Researcher: A tyrosine sits at one end of the site on our target, a resolvase/invertase-type recombinase catalytic domain-containing protein.

The target sequence is: MMVRAAAYIRTESSSGLPSLEEQERAVETYAAQRGYELVATYRDIEAPGHLLYHKPALKEAINNIKELEEWEVLVVADPRCVSETPSALHEFVHKLSLYGNRLESPVKSWERLLEEMREYRRSMARKGG

The starting minibinder, 63 residues long, is: MSEVEREARAYFREDFGRGDFSDGETEATFARVGAESPELAERVFFVFLDHVFELRDARRAAQ

Predicted structure:
Amino acid sequence: MMVRAAAYIRTESSSGLPSLEEQERAVETYAAQRGYELVATYRDIEAPGHLLYHKPALKEAINNIKELEEWEVLVVADPRCVSETPSALHEFVHKLSLYGNRLESPVKSWERLLEEMREYRRSMARKGG
Amino acid sequence: MSEVEREARAYFREDFGRGDFSDGETEATFARVGAESPELAERVFFVFLDHVFELRDARRAAQ
């Protein structure tokens, strides 16, 4: 059985993120190297980096998980595509882990994202939340 | 649950129904809420995420 993946691309010309073409190539190459079936690509063109609710295509990728374009893995060129705010990225990673989904990229593994998320959450618990 | 989270859940149920974001009015609602409280809008995003994943899991359990 082939793992189903969706790609998420976000561009922002003022950021250090790769261009649209570079990100498309990166996610396609990554999915091919892993043997994933790439079922959809979601694109937020020139979208702000910090807040998740600012990202219409990311919301669409989430919404479609209940239906025909269900994905197990969300592939990005860089986790900063999801959010430039570490706490937001960690919460997103946490949610995916609770529901059995993953966020993967060629620059940072799912396992490393989980480690970073868990370290962040332990740090917040020690500070009282 | 925090007052912001309670408000976000009520808002989500009132404005978004089952979390369908294919409607342009839904995006306008996020913009309006975010203009007043980015924190509330960000919490609504995670309420939406939980809702969609729970629907997926409920459907899988029923099949």
């Amino acid at each position: 059985m082939m793992v189903r993946a969706a790609a998420y691309i976000r561009t922002e010309s003022s950021s250090g993120l790769p261009s649209l073409e570079e990100q498309e190539r990166a996610v396609e190459t990554y999915a091919a190297q892993r043997g994933y079936e790439l079922v959809a690509t979601y694109r937020d063109i020139e979208a702000p980096g910090h807040l998740l609710y600012h990202k219409p295509a990311l919301k669409e990728a989430i919404n479609n998980i209940k239906e025909l374009e269900e994905w197990e893995v969300l592939v990005v060129a860089d986790p900063r595509c999801v959010s430039e705010t570490p706490s937001a990225l960690h919460e997103f990673v946490h949610k995916l882990s609770l529901y059995g989904n993953r966020l993967e990229s060629p620059v940072k593994s799912w396992e490393r994202l989980l480690e970073e998320m868990r370290e962040y959450r332990r740090s917040m618990a020690r500070k009282g939340g | 649950m925090s007052e912001v989270e309670r408000e976000a859940r009520a808002y989500f149920r009132e404005d978004f129904g089952r979390g369908d974001f294919s409607d342009g009015e839904t995006e306008a609602t996020f913009a309006r809420v975010g203009a007043e409280s980015p924190e509330l809008a960000e919490r609504v995003f995670f309420v939406f995420l939980d809702h969609v994943f729970e629907l997926r899991d409920a459907r899988r359990a029923a099949q």

How do they meet?

Modeller: Every structure and binding outcome here comes from computational prediction, not measurement. The binder's third helix runs from that tyrosine, target Tyr53, across target Ile62, Phe92 and Tyr99, while its second helix reaches target Lys59. Each design is compared with the best so far, the reference.

Researcher: Binder aspartate 23 to asparagine, with proline 38 to aspartate: good idea or bad?

Modeller: Good idea: predicted affinity rises, and this becomes the reference. In helix two, Asp23 has no stable contact, whereas Asn23 touches target Glu60 and hydrogen-bonds to target Asn63, perhaps helped by shedding a negative charge. In helix three, Pro38 only grazes target Leu51 and Tyr53; Asp38 rests against both and hydrogen-bonds to the tyrosine. The binder's Phe21 backbone also bonds to target Lys66. Neither replacement can take sole credit.

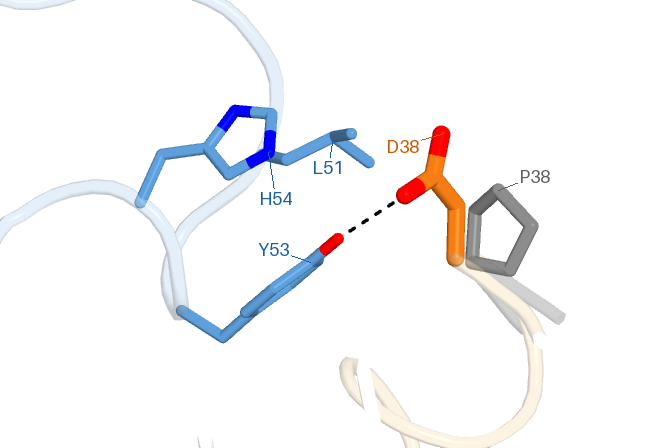
Proline 38 to aspartate, with the old side chain gray, the new one orange, and target Leu51, Tyr53 and His54 blue. The close-ups each come from a single predicted structure, whose polar contacts are dashed; the discussion ignores those that don't recur across predictions.

Researcher: Does glutamate 27 to arginine, with glutamate 54 to leucine, hurt binding?

Modeller: Yes, it hurts predicted binding. Glu27 in helix two touches target Pro56 and forms a salt bridge with target Lys59; arginine does neither, plausibly repelled by the lysine. In helix three, Leu54 only brushes target Tyr99, which Glu54 lies against. Either replacement could contribute.

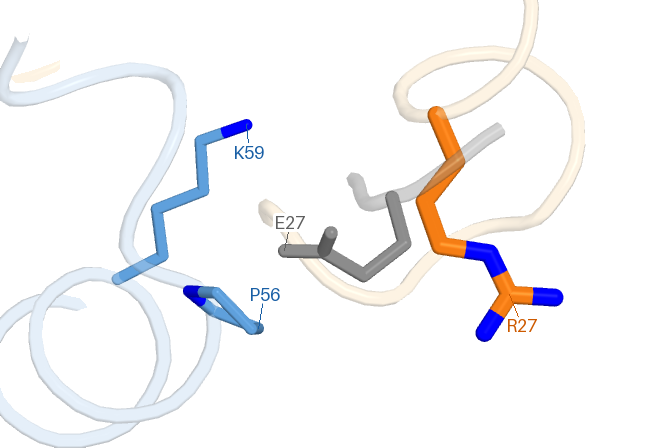
Glutamate 27 to arginine, with target Pro56 and Lys59.

Researcher: Is glutamate 27 to tryptophan, with alanine 41 to phenylalanine, weaker than the reference, as a colleague guesses?

Modeller: Yes, predicted binding is far weaker. Trp27 meets target Tyr53 and Lys59 but cannot form the salt bridge. Phe41 in helix three touches target Tyr53, as alanine does. Lost charge pairing and crowding are both possible causes.

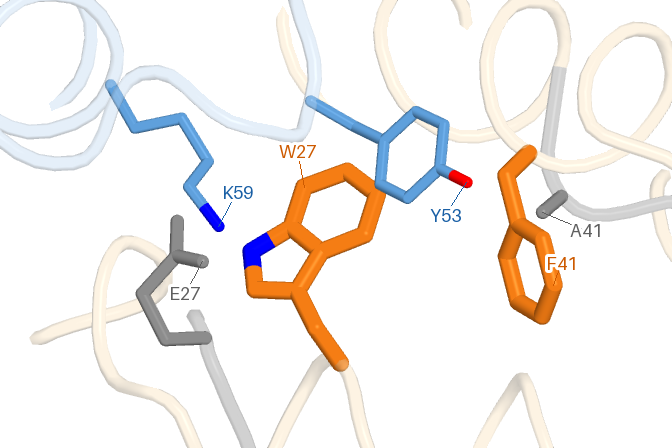
Glutamate 27 to tryptophan and alanine 41 to phenylalanine, with target Tyr53 and Lys59 and the old binder overlaid on the new pose.

Researcher: Threonine 26 to valine: good idea or bad?

Modeller: Neither, really; modelled binding holds steady. Both similarly sized side chains lean from helix two onto target Lys59, so the hydroxyl seems dispensable. The reference stays.

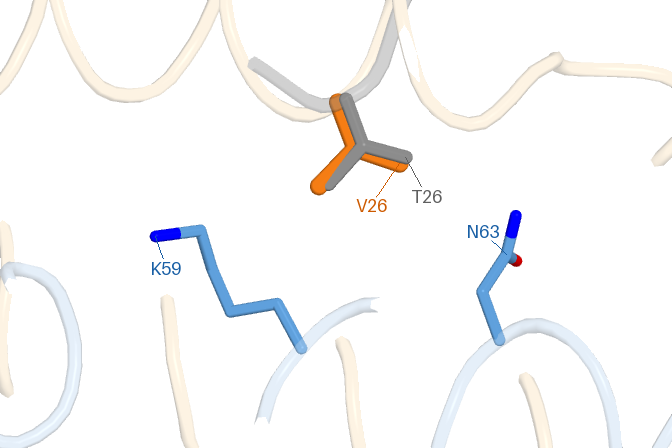
Threonine 26 to valine, with target Lys59 and Asn63.

Researcher: Does serine 22 to arginine hurt?

Modeller: Yes, computed binding drops. This loop serine only grazes target Asn63, and arginine finds no lasting partner. Nearby binder residues Phe21, Asn23 and Thr26 lose contacts, suggesting a disturbed loop.

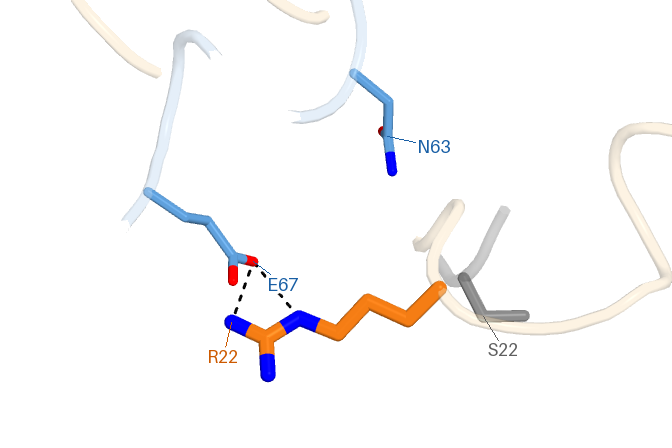
Serine 22 to arginine, with target Asn63 and Glu67.

Researcher: My colleague thinks glutamate 42 to histidine weakens binding. Your opinion?

Modeller: The prediction agrees. Glu42 in helix three nestles against target Leu51, Leu52 and Tyr53 and hydrogen-bonds to the Leu52 backbone. Histidine touches only target Ala88. A carboxylate probably suits that backbone better.

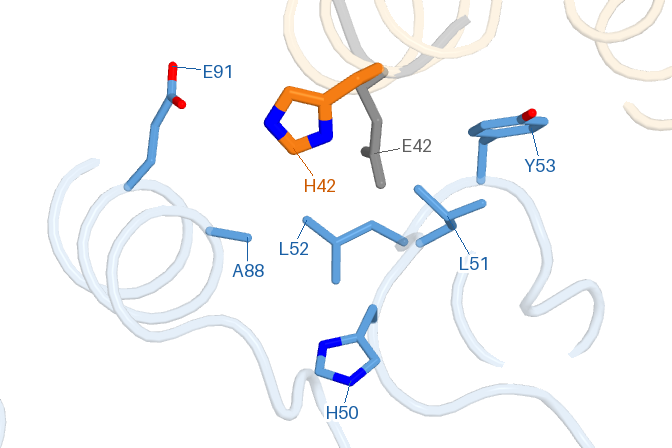
Glutamate 42 to histidine, with target Leu51, Leu52, Tyr53 and Ala88.

Researcher: Is arginine 60 to serine a good move or a bad one?

Modeller: Neither; expected affinity is similar. Near the end of helix three, Arg60 has no steady partner in this reference. Serine hydrogen-bonds to target Glu69 without evident benefit and is not kept.

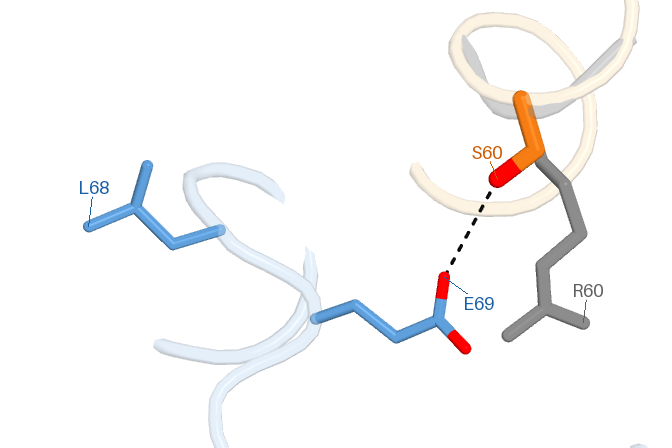
Arginine 60 to serine, with target Leu68 and Glu69.

Researcher: Does phenylalanine 45 to glutamate hurt?

Modeller: Yes, predicted binding falls sharply. Phe45 reaches from helix three among target Leu52, Tyr53, Lys59 and Phe92. With glutamate, the binder cannot be placed reliably, probably because burying a charge in this largely oily patch is costly.

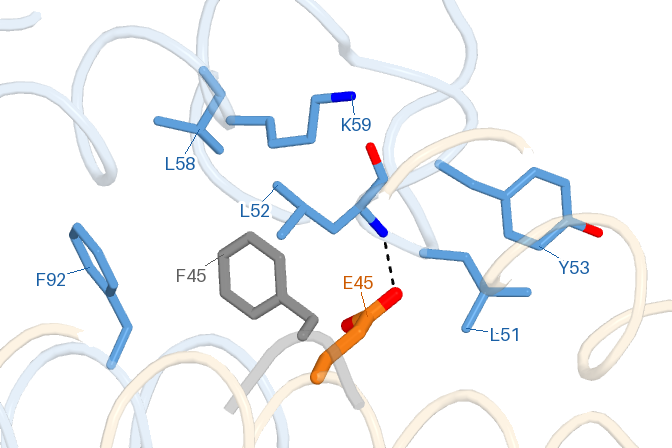
Phenylalanine 45 to glutamate, with target Leu52, Tyr53, Lys59 and Phe92.

Researcher: My colleague expects phenylalanine 12 to valine to weaken binding. Does it?

Modeller: No, this design is predicted to bind more strongly and becomes the reference. Neither residue, in helix one, steadily touches the target. Binder Phe21 settles against target Lys66 while some other contacts disappear, so the interface does not clearly explain the gain.

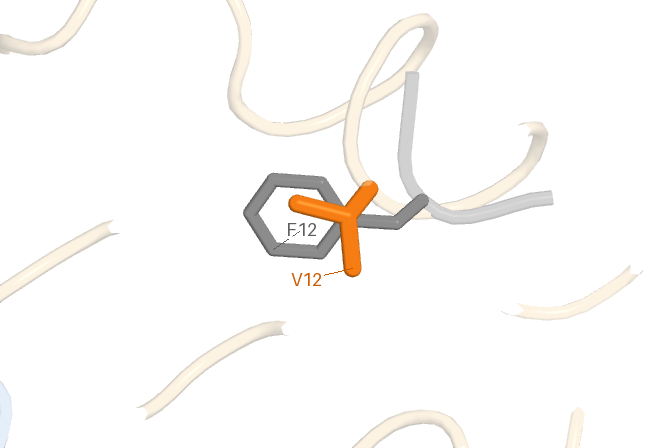
Phenylalanine 12 to valine, with no target residue close enough to draw.

Researcher: Arginine 56 to glutamine: good idea or bad?

Modeller: Bad idea; modelled binding drops. Late in helix three, both residues touch target Ile65 and hydrogen-bond to target Asn101, but only arginine bonds to the backbone of target Tyr99. Its longer reach may matter.

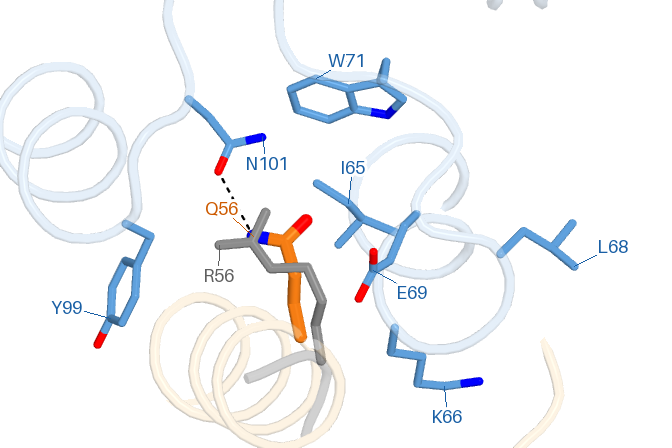
Arginine 56 to glutamine, with target Ile65, Tyr99 and Asn101.

Researcher: Does leucine 49 to phenylalanine hurt?

Modeller: No, predicted binding is essentially unchanged. Midway along helix three, both fit against target Ile62, Phe92, Lys95 and Tyr99, and the ring also reaches target Leu96. Either hydrophobic residue seems adequate, and leucine stays.

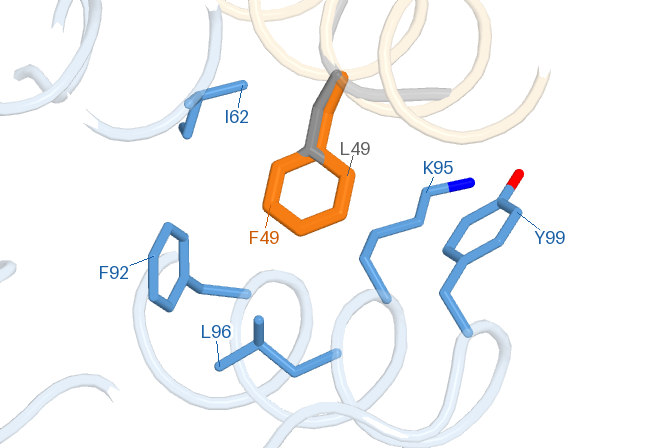
Leucine 49 to phenylalanine, with target Ile62, Phe92, Leu96 and Tyr99.

Researcher: Is phenylalanine 21 to tyrosine weaker, as my colleague suspects?

Modeller: No, computed binding is comparable. Both loop residues lie against target Asn63 and Lys66. Tyrosine trades the backbone hydrogen bond to that lysine for a bond to the asparagine, apparently an even exchange. Phenylalanine stays.

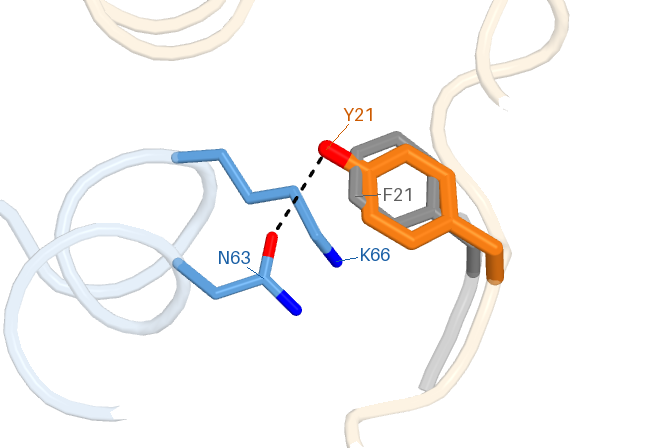
Phenylalanine 21 to tyrosine, with target Asn63 and Lys66.

Researcher: Phenylalanine 46 to leucine: good or bad for binding?

Modeller: Neither; predicted affinity holds. On helix three, leucine retains contact with target Glu91 and Lys95 but loses target Leu52 and Phe92, so the ring's reach appears optional. The reference stands.

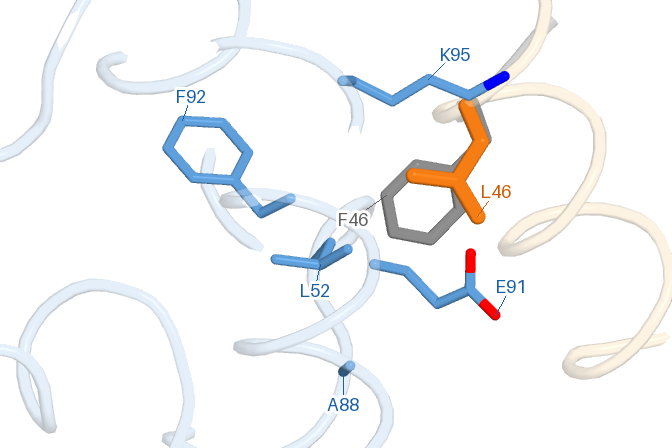
Phenylalanine 46 to leucine, with target Leu52, Glu91, Phe92 and Lys95.

Researcher: Does phenylalanine 53 to leucine, with glutamate 54 to arginine, hurt?

Modeller: No, modelled binding is about the same. In helix three, Leu53 keeps target Ile65 and Tyr99 but loses target Leu96 and Asn101, while Arg54 meets that tyrosine more fully than glutamate does. Binder Asp50 loses its salt bridge to target Lys95. The effects might offset each other, and neither replacement is kept.

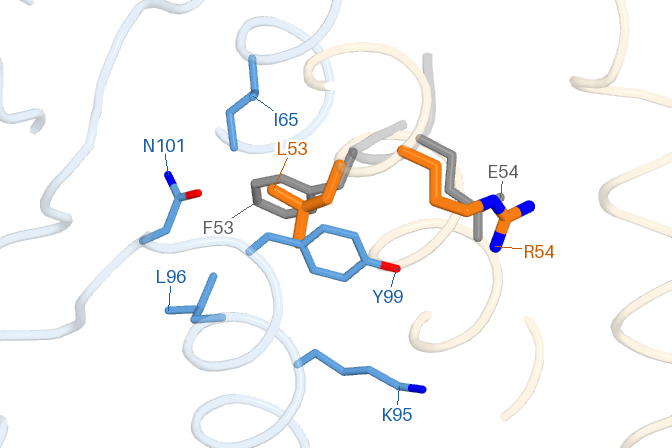
Phenylalanine 53 to leucine and glutamate 54 to arginine, with target Ile65, Leu96, Tyr99 and Asn101.

Researcher: My colleague believes arginine 43 to leucine lowers affinity. Do you?

Modeller: No, expected affinity is comparable. Leucine gives up a salt bridge from helix three to target Glu91 and finds no stable contact, so that bridge seems to add little. Arginine stays.

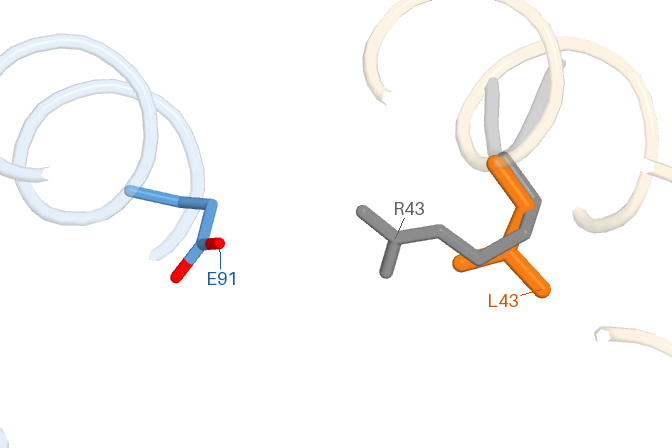
Arginine 43 to leucine, with target Glu91.

Researcher: Aspartate 50 to glutamate, with valine 52 to glutamine: good idea or bad?

Modeller: Bad idea; predicted binding drops. In helix three, Glu50 preserves the salt bridge to target Lys95 but loses the hydrogen bond to target Tyr99. Gln52 hydrogen-bonds to target Lys66 but gives up valine's packing against target Ile65 and Lys66. A polar group may suit that spot poorly, though the two replacements cannot be separated.

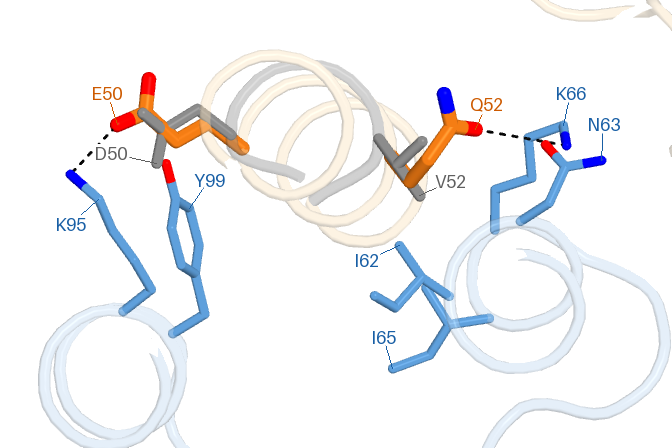
Aspartate 50 to glutamate and valine 52 to glutamine, with target Ile65, Lys66, Lys95 and Tyr99.

Researcher: Does glycine 34 to tryptophan hurt?

Modeller: Yes, computed binding weakens. Gly34 in helix two just skims target Tyr53, whereas tryptophan hydrogen-bonds to it and covers both it and target His54. Binder Asp38 and Phe48 lose contact with target Leu51 and Ile62 respectively, so the bulk may unsettle helix three.

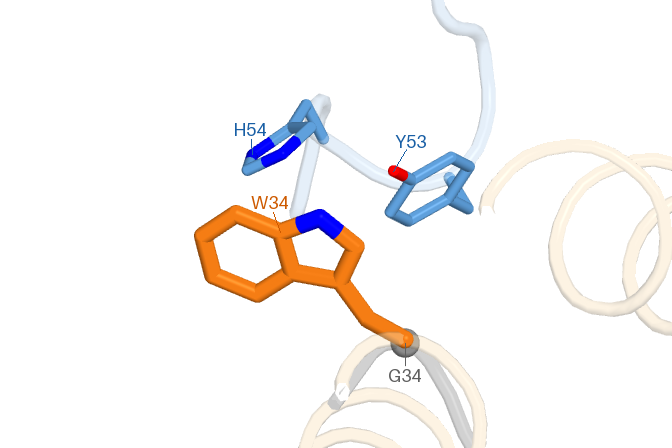
Glycine 34 to tryptophan, with target Tyr53 and His54.

Researcher: Which design is best overall?

Modeller: The one carrying phenylalanine 12 to valine, aspartate 23 to asparagine and proline 38 to aspartate. It is predicted to bind far better than the start, with a confidently modelled interface.

Its sequence is: MSEVEREARAYVREDFGRGDFSNGETEATFARVGAESDELAERVFFVFLDHVFELRDARRAAQ

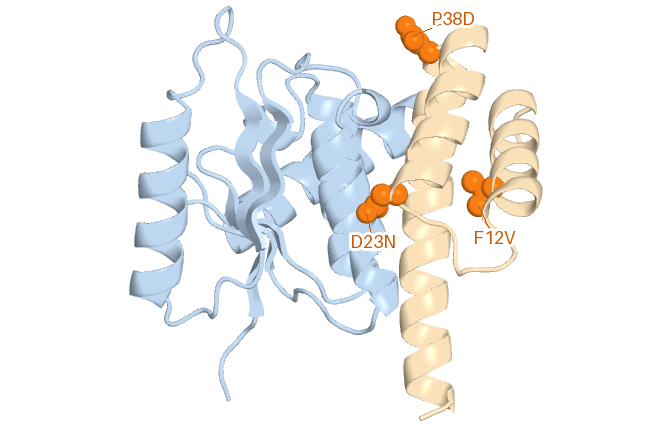
The final complex, with the target pale blue, the binder pale orange and side chains differing from the start as orange spheres.

Researcher: What does this target want from a binder?

Modeller: The predictions favor a hydrophobic helical face built on binder Phe45, Leu49 and Val52. Leucine and phenylalanine both serve at binder positions 46 and 49, and possibly 53. Around that face, they favor binder Glu42 and Arg56 for hydrogen bonds to the target backbone, and probably an acidic residue at 27 opposite target Lys59. Binder Asn23 and Asp38 are favored as a pair, and Val12 for unclear reasons. They argue against a negative charge at binder position 45, histidine at 42, glutamine at 56, and bulky residues such as arginine at 22 or tryptophan at 34.